The target is a bacterial thioredoxin-like fold domain-containing protein.

Target sequence: MEIKVLGTGCPKCKALEKITREVVEESNLNATISKVEDIVEIMKFNVMTTPALVVDGKVVLKGRVPSNDELKEILTKKVFML

Starting antibody Fv, with heavy chain (HC) and light chain (LC) each numbered sequentially: VH: EVQLQESGPSLVKPSQTLSLTCSVTGDSITRDNWSWIRKFPGNKLEYMGYIEADGNAQYHPSLKSRISITRDTSKNQHYLQLSSVTTEDTATYYCANQGLQYWGEGTLVTVSA VL: DIVLTQSPATLSVTPGDSVSLSCRASQSVSGYLHWYQQKSHESPRLLIKYADALNSGIPSRFSGSGSGTDFTLSINSVETEDFGMYFCQQNFTDLYTFGGGTKLEIK

Predicted complex (target, then binder):
Amino acid sequence: MEIKVLGTGCPKCKALEKITREVVEESNLNATISKVEDIVEIMKFNVMTTPALVVDGKVVLKGRVPSNDELKEILTKKVFML
Amino acid sequence: EVQLQESGPSLVKPSQTLSLTCSVTGDSITRDNWSWIRKFPGNKLEYMGYIEADGNAQYHPSLKSRISITRDTSKNQHYLQLSSVTTEDTATYYCANQGLQYWGEGTLVTVSA
Amino acid sequence: DIVLTQSPATLSVTPGDSVSLSCRASQSVSGYLHWYQQKSHESPRLLIKYADALNSGIPSRFSGSGSGTDFTLSINSVETEDFGMYFCQQNFTDLYTFGGGTKLEIK
Repeated sequence: MEIKVLGTGCPKCKALEKITREVVEESNLNATISKVEDIVEIMKFNVMTTPALVVDGKVVLKGRVPSNDELKEILTKKVFML
Repeated sequence: EVQLQESGPSLVKPSQTLSLTCSVTGDSITRDNWSWIRKFPGNKLEYMGYIEADGNAQYHPSLKSRISITRDTSKNQHYLQLSSVTTEDTATYYCANQGLQYWGEGTLVTVSA
Repeated sequence: DIVLTQSPATLSVTPGDSVSLSCRASQSVSGYLHWYQQKSHESPRLLIKYADALNSGIPSRFSGSGSGTDFTLSINSVETEDFGMYFCQQNFTDLYTFGGGTKLEIK
């Protein structure tokens, strides 16, 4: 599982990264977590709001920091499209 | 694919509360944050604020005492309330996602006695 | 607040002319500057994101440039469908602001 946290290092961006690492550890997920702060790289995901969370190339969350339980659901159910 | 539609009264009397609904289809409102924007006569655009799916909202400082943005995730809707309106609040009101990529059609609200 | 100043307020042109619209920010917004078109009786339409990236479905005659405080929207060979209002918008801060707009009108 490859997880990317998109953002420029703002407080919400740091919070999303922190809770993502916590949930991955707590849930014993085999995942690689990286940050994307370069605007050119961020825009490849067609995201206009930061922070954003990308799981295996798919944007699953934009513009907020979820609760621990919500993020567990997102990462264990992979990605949901409506 | 994401579609937004504003609804609510087109005429509001001064001192009343303006109330609008934004209905979102094509995606869950839990996947983004959702905004209200208004366009005054004379083509001035104002970003009014946004709400996260968990209920946290941020507002334009000039509106902070009069504005409320709320949501109902089960109905996939978010709402604008603007209290104590005056004729200066006459504008076309738009809902959009926070990134302003998807906009509703807009609804003209006139504040008149 | 970050103030975005657009100039000129009005551009009168004939179809086929090439034009440039200016947006200047009161402080740096890095590359977080976006351009919108709004025709009469329509909602704003995203044209350019992140200063210079063309949004999906936007004709290639539109282009953007700039960073920091000075930004330009260019339209090469204006078509009749291009007349309307053009706005810049910044999301560098959570308090998003718009420029005052440039009206592109037929001469």

All structures here were computed, so every effect on binding is a prediction rather than a measurement.

Binding to the target was first assessed for HC Asn33Tyr/Gly99Leu, and this variant was predicted to bind less strongly than the starting design. In CDR-H1, Asn33 had hydrogen-bonded to the backbone of target Gly63, while Gly99 in CDR-H3 had grazed target Met48 and Thr49. The variant could not be placed reliably on the target. Either larger side chain may have crowded the interface, and the starting design remained the current lead.

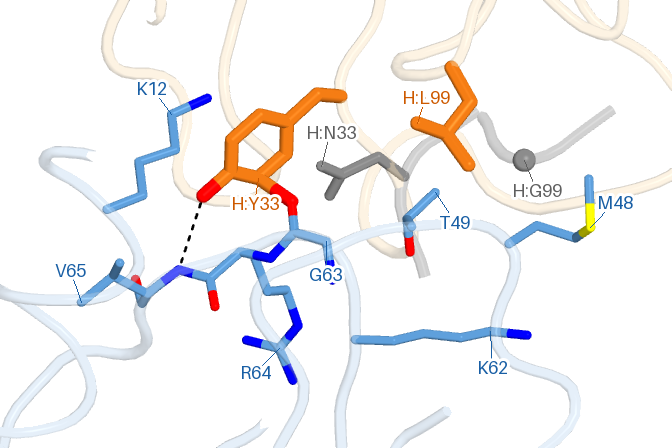
HC Asn33Tyr/Gly99Leu near target Met48, Thr49 and Gly63, with old side chains in gray, new ones in orange and target residues in blue. These views use one predicted model apiece and draw its polar contacts as dashes; a bond that most other predictions lack is treated as absent in the text.

When HC Asn33Glu was modeled alone, the complex was destabilized relative to the current lead. No dependable binding geometry emerged. Glutamate is longer than asparagine and lacks its amide donor, so it may have been unable to keep the bond to the backbone of target Gly63.

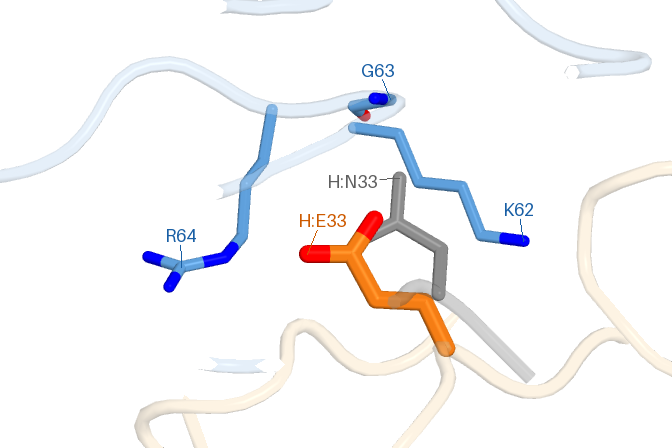
HC Asn33Glu beside target Lys62, Gly63 and Arg64.

The binder with LC Tyr32Phe was a predicted hit comparable to the current lead. Both rings rested against target Thr8 and Ile39, suggesting that the hydroxyl of this CDR-L1 tyrosine contributed little. The substitution was not kept.

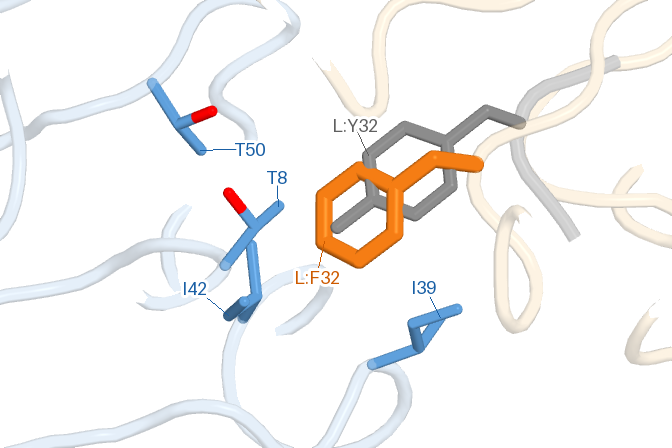
LC Tyr32Phe with target Thr8 and Ile39.

HC Arg31Ile/LC Asp94Asn versus the current lead gave a large predicted binding advantage to the variant. In CDR-H1, Arg31 had hydrogen-bonded to the backbones of target Val59 and Phe80. Isoleucine instead packed against target Val60 and formed a backbone-to-backbone hydrogen bond with target Lys62. A nonpolar, beta-branched residue plausibly suited this valine-bearing strand. LC residue 94, in CDR-L3, made no persistent contact in either form, although its contribution could not be separated. The variant became the current lead.

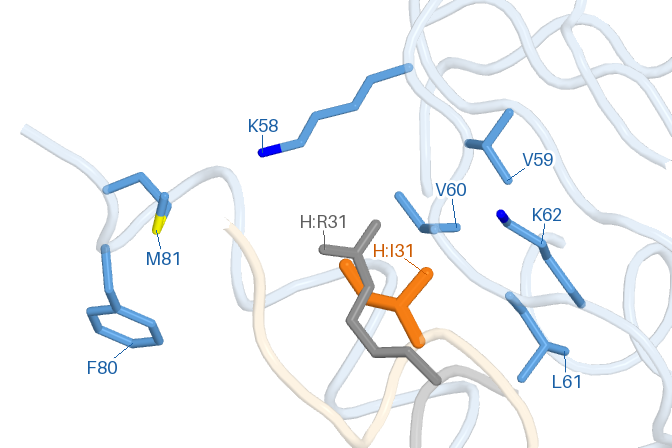
HC Arg31Ile among target Val59, Val60, Lys62 and Phe80.

Under LC Tyr32Ser, the predicted affinity moved upward. In the current lead the tyrosine only brushed target Thr8, and serine made no lasting contact. The ring appeared dispensable by this stage, but the contacts did not explain why removing it helped. Serine was carried forward.

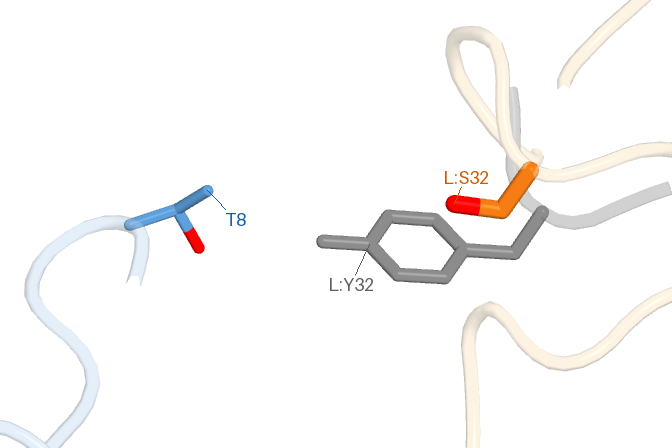
LC Tyr32Ser near target Thr8.

Assessed for binding, the HC Glu52Gly variant was predicted to hold the target far less strongly than the current lead. This CDR-H2 glutamate had formed a salt bridge with target Lys12, on a helix, and lain against target Arg64. Glycine did neither, and the bond from HC Asn33 to target Gly63 also disappeared. An acidic side chain near two basic residues probably both complemented their charge and steadied the neighboring contact. Glutamate was retained.

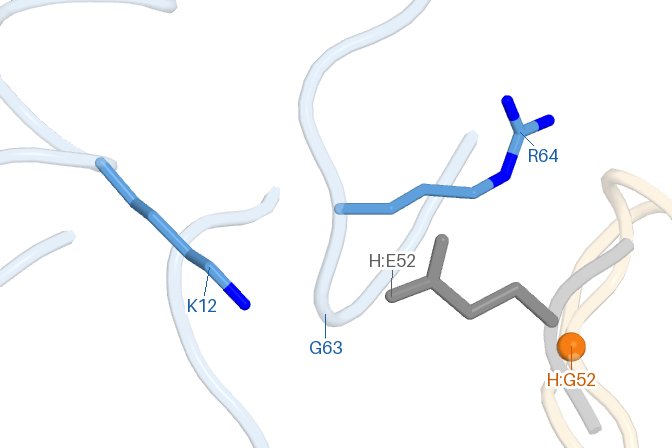
HC Glu52Gly with target Lys12, Gly63 and Arg64.

When HC Ile31Arg/Asn56Asp was modeled, the complex was greatly destabilized, and the current lead stood. Arginine kept the main-chain bond with target Lys62 but exchanged isoleucine's packing against target Val59 and Val60 for a hydrogen bond to the Val60 backbone. HC residue 56, in CDR-H2, had no stable contact before or after. Two comparisons now suggested a preference for nonpolar packing at HC position 31, though each included a second substitution.

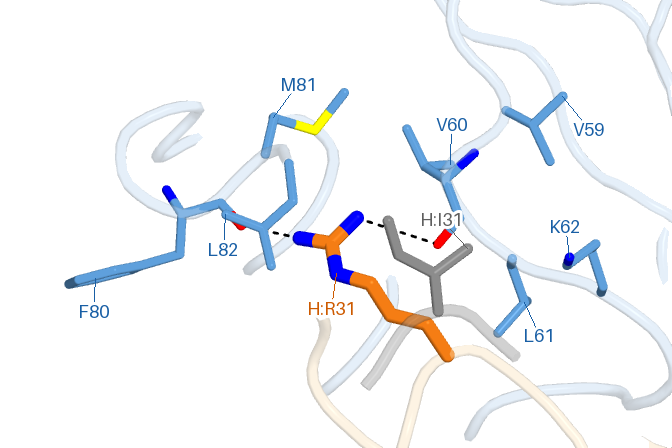
HC Ile31Arg along target Val59, Val60 and Lys62.

The binder with HC Asp32Asn/Tyr102His was computed to be a much weaker hit than the current lead and was dropped. Asp32 in CDR-H1 had packed against target Lys62 and formed a salt bridge with it, while Tyr102 in CDR-H3 had hydrogen-bonded to target Asn46. The variant's placement was too uncertain to read new contacts. A neutral amide cannot sustain a salt bridge, which offered one explanation, but either substitution could have been responsible.

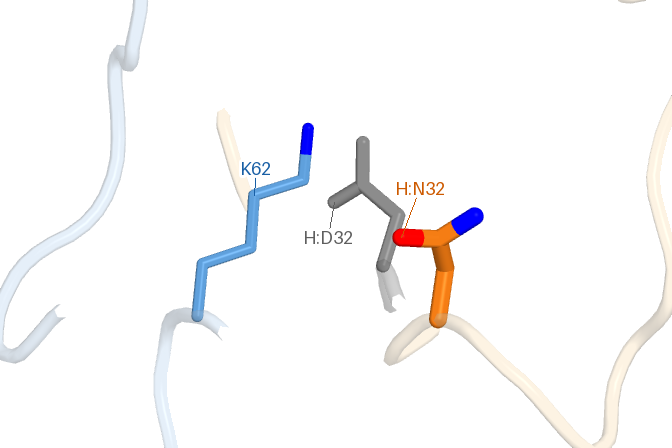
HC Asp32Asn beside target Lys62.

HC Tyr102His/LC Lys49Pro versus the current lead was roughly a tie in predicted binding, and neither substitution was adopted. Histidine lost the hydrogen bond to target Asn46 and scarcely reached that residue. At LC framework position 49, proline lay against target Met43 and Met48 as lysine had. Unless the two substitutions offset each other, histidine was tolerated, which pointed to HC Asp32Asn as the likelier cause of the preceding loss.

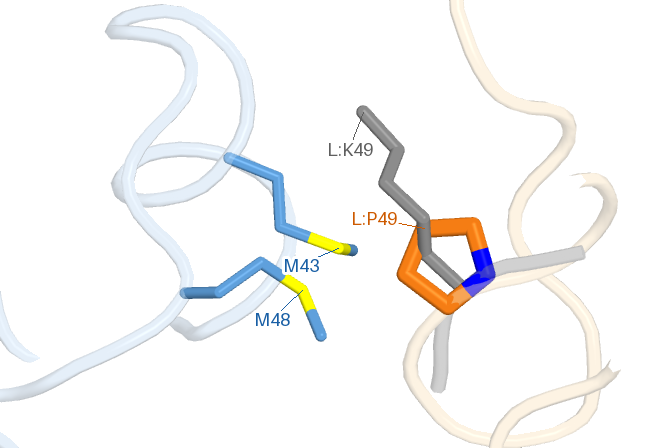
LC Lys49Pro with target Met43 and Met48.

Under HC Asp32Ser/Gly99Gln, the computed affinity moved sharply downward, leaving the current lead in place. Modeling found no trustworthy arrangement of the complex. Serine removed the charge that had paired with target Lys62, and glutamine added bulk where glycine had skimmed target Met48 and Thr49. Both were plausible liabilities.

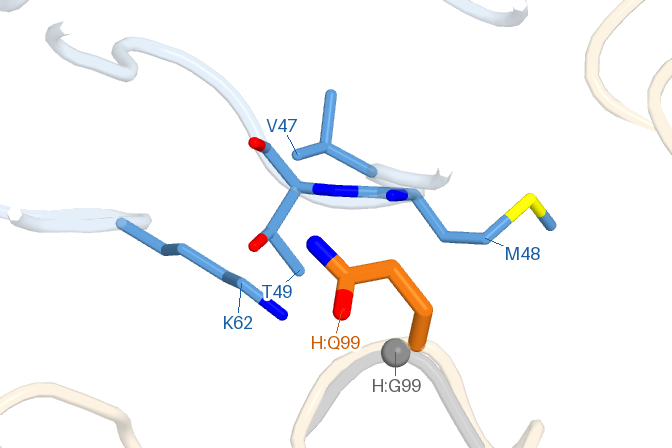
HC Gly99Gln near target Met48 and Thr49, with the variant superimposed on the earlier design's pose.

Binding was next assessed for HC Gly99Pro, which was predicted to bind less strongly than the current lead. Proline packed against target Met48, and LC Leu46 gained a contact with the same methionine, but HC Gln98 lost its packing against target Thr49. The rigid ring may have reshaped CDR-H3 at a cost that the added contacts did not repay. Glycine stayed.

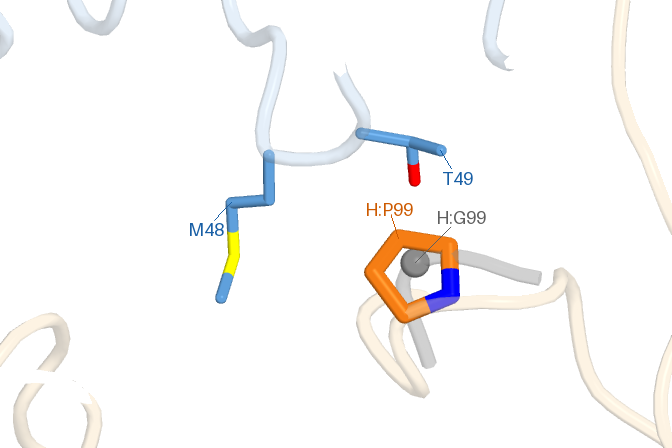
HC Gly99Pro beside target Met48 and Thr49.

When HC Thr30Asn/Gly99Leu was modeled, the complex was strongly destabilized, and the variant was set aside. Thr30 in CDR-H1 had made only glancing contact with target Arg64, as had HC Gly99 with target Met48 and Thr49. No reliable bound structure was obtained. The result fitted a shortage of room at HC position 99, although an effect of the new asparagine could not be excluded.

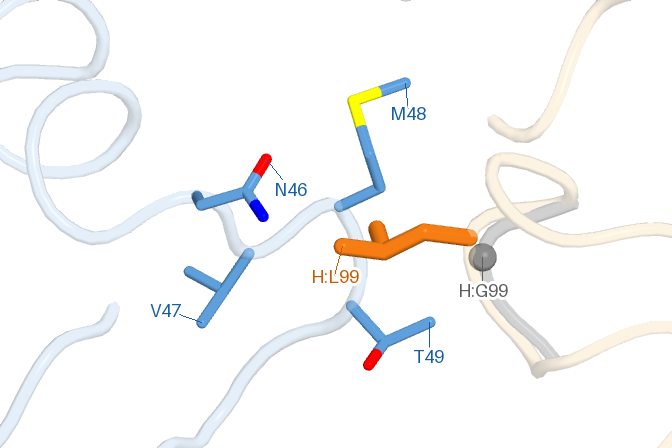
HC Gly99Leu near target Asn46, Val47, Met48 and Thr49, with the variant overlaid on the earlier design's pose.

The binder with HC Ile31Val was predicted to be about as good a hit as the current lead. Valine no longer packed against target Val59 but preserved the contact with target Val60 and the main-chain bond with target Lys62. The smaller branched side chain apparently supplied what mattered on this strand. The current lead kept isoleucine.

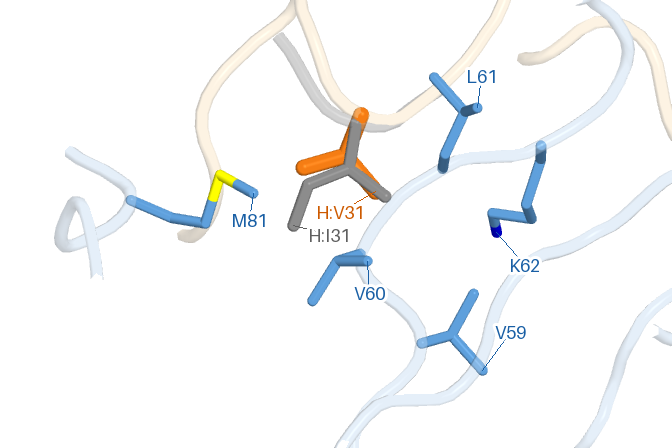
HC Ile31Val along target Val59, Val60 and Lys62.

LC Tyr50Ser versus the current lead gave a large predicted binding advantage to the current lead. This CDR-L2 tyrosine had covered target Ile39 and Met43, both helical, and the loop residue Met48, to whose backbone it also hydrogen-bonded. Serine retained only the Met43 contact. It was presumably too small and polar to cover this hydrophobic patch, and it was not adopted.

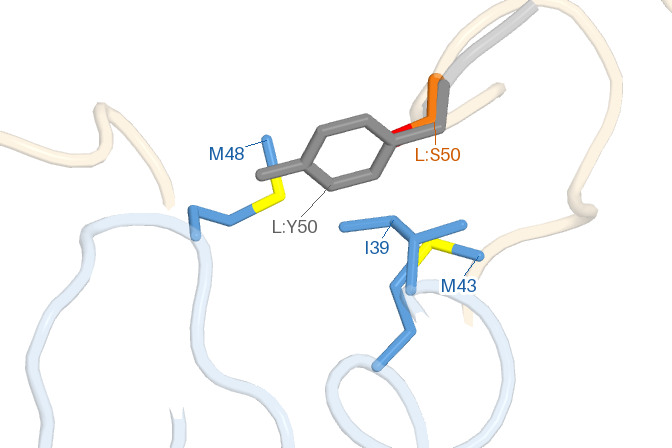
LC Tyr50Ser with target Ile39, Met43 and Met48.

Under HC Gln58Glu/LC Tyr96His, the predicted affinity moved upward, and the variant became the current lead. HC residue 58, in CDR-H2, had no persistent target contact in either form. In CDR-L3, Tyr96 had lightly touched target Thr49, whereas histidine made no stable contact. Meanwhile, HC Gly99 gained a backbone hydrogen bond to that threonine. The smaller ring may have let CDR-H3 settle against the target, but neither substitution was tested alone.

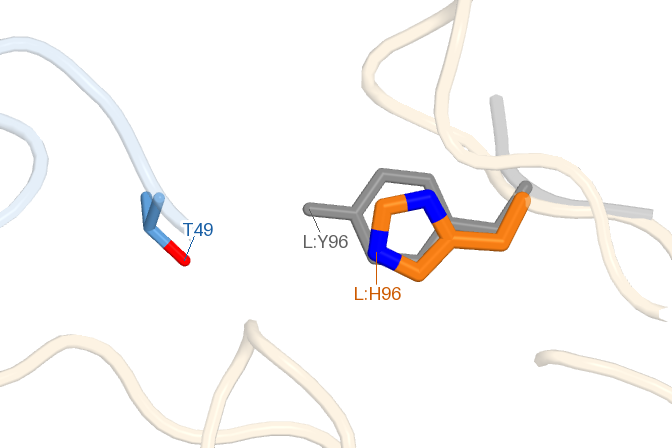
LC Tyr96His near target Thr49.

Assessed for binding, HC Thr30Ile/Gly99Leu was predicted to bind far less strongly than the current lead and was not kept. By now, HC Thr30 and Gly99 made backbone hydrogen bonds to target Arg64 and Thr49, respectively. The variant had no well-defined position on the target. Leucine may have obstructed the close approach of CDR-H3, consistent with the losses in every variant that replaced this glycine, though the isoleucine may also have contributed.

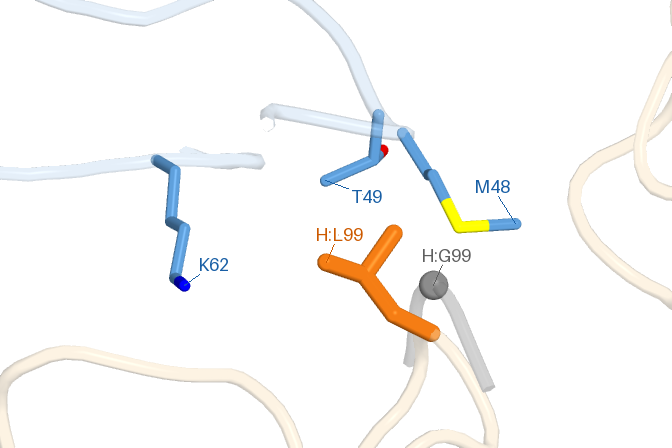
HC Gly99Leu with target Met48, Thr49 and Lys62.

The best design overall carried HC Arg31Ile/Gln58Glu and LC Tyr32Ser/Asp94Asn/Tyr96His. It was predicted to bind far better than the starting design, and its interface was modeled with moderate confidence.

Final sequence: VH: EVQLQESGPSLVKPSQTLSLTCSVTGDSITIDNWSWIRKFPGNKLEYMGYIEADGNAEYHPSLKSRISITRDTSKNQHYLQLSSVTTEDTATYYCANQGLQYWGEGTLVTVSA VL: DIVLTQSPATLSVTPGDSVSLSCRASQSVSGSLHWYQQKSHESPRLLIKYADALNSGIPSRFSGSGSGTDFTLSINSVETEDFGMYFCQQNFTNLHTFGGGTKLEIK

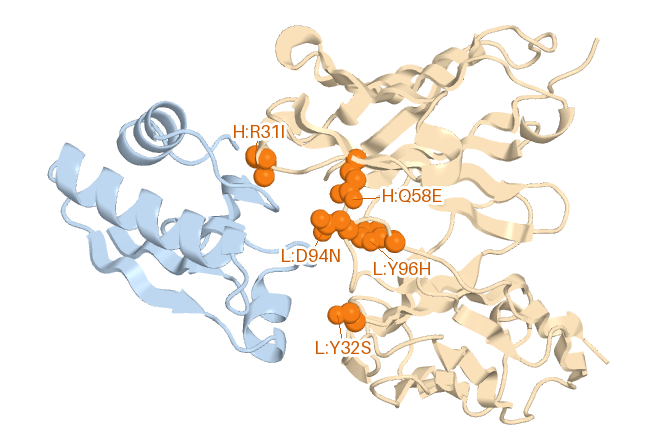
The whole final complex, with the target in pale blue, the binder in pale orange and side chains that differ from the start as orange spheres.

Taken together, the predictions favored a branched nonpolar residue, isoleucine or valine, at HC position 31, lying against target Val60 and bonding through its backbone to target Lys62. Around it they favored polar partners: HC Asn33 for the backbone of target Gly63, acidic HC Glu52 for target Lys12 and Arg64, and probably acidic HC Asp32 for target Lys62, although that aspartate was never changed alone. The target's hydrophobic patch of Ile39, Met43 and Met48 was better served by a large aromatic residue, LC Tyr50, than by serine, and the loop at target Thr49 by glycine at HC position 99. HC Gln98 and Gln101 and LC His34, Leu46 and Asn91 also contacted that loop, but their preferences went untested.

At the margins, the predictions favored a small serine at LC position 32 and the pairing of HC Glu58 with LC His96. They argued against removing the acids at HC positions 32 and 52, replacing HC Asn33 with a larger residue, shrinking LC Tyr50, adding bulk or rigidity at HC position 99 and, most likely, placing arginine at HC position 31.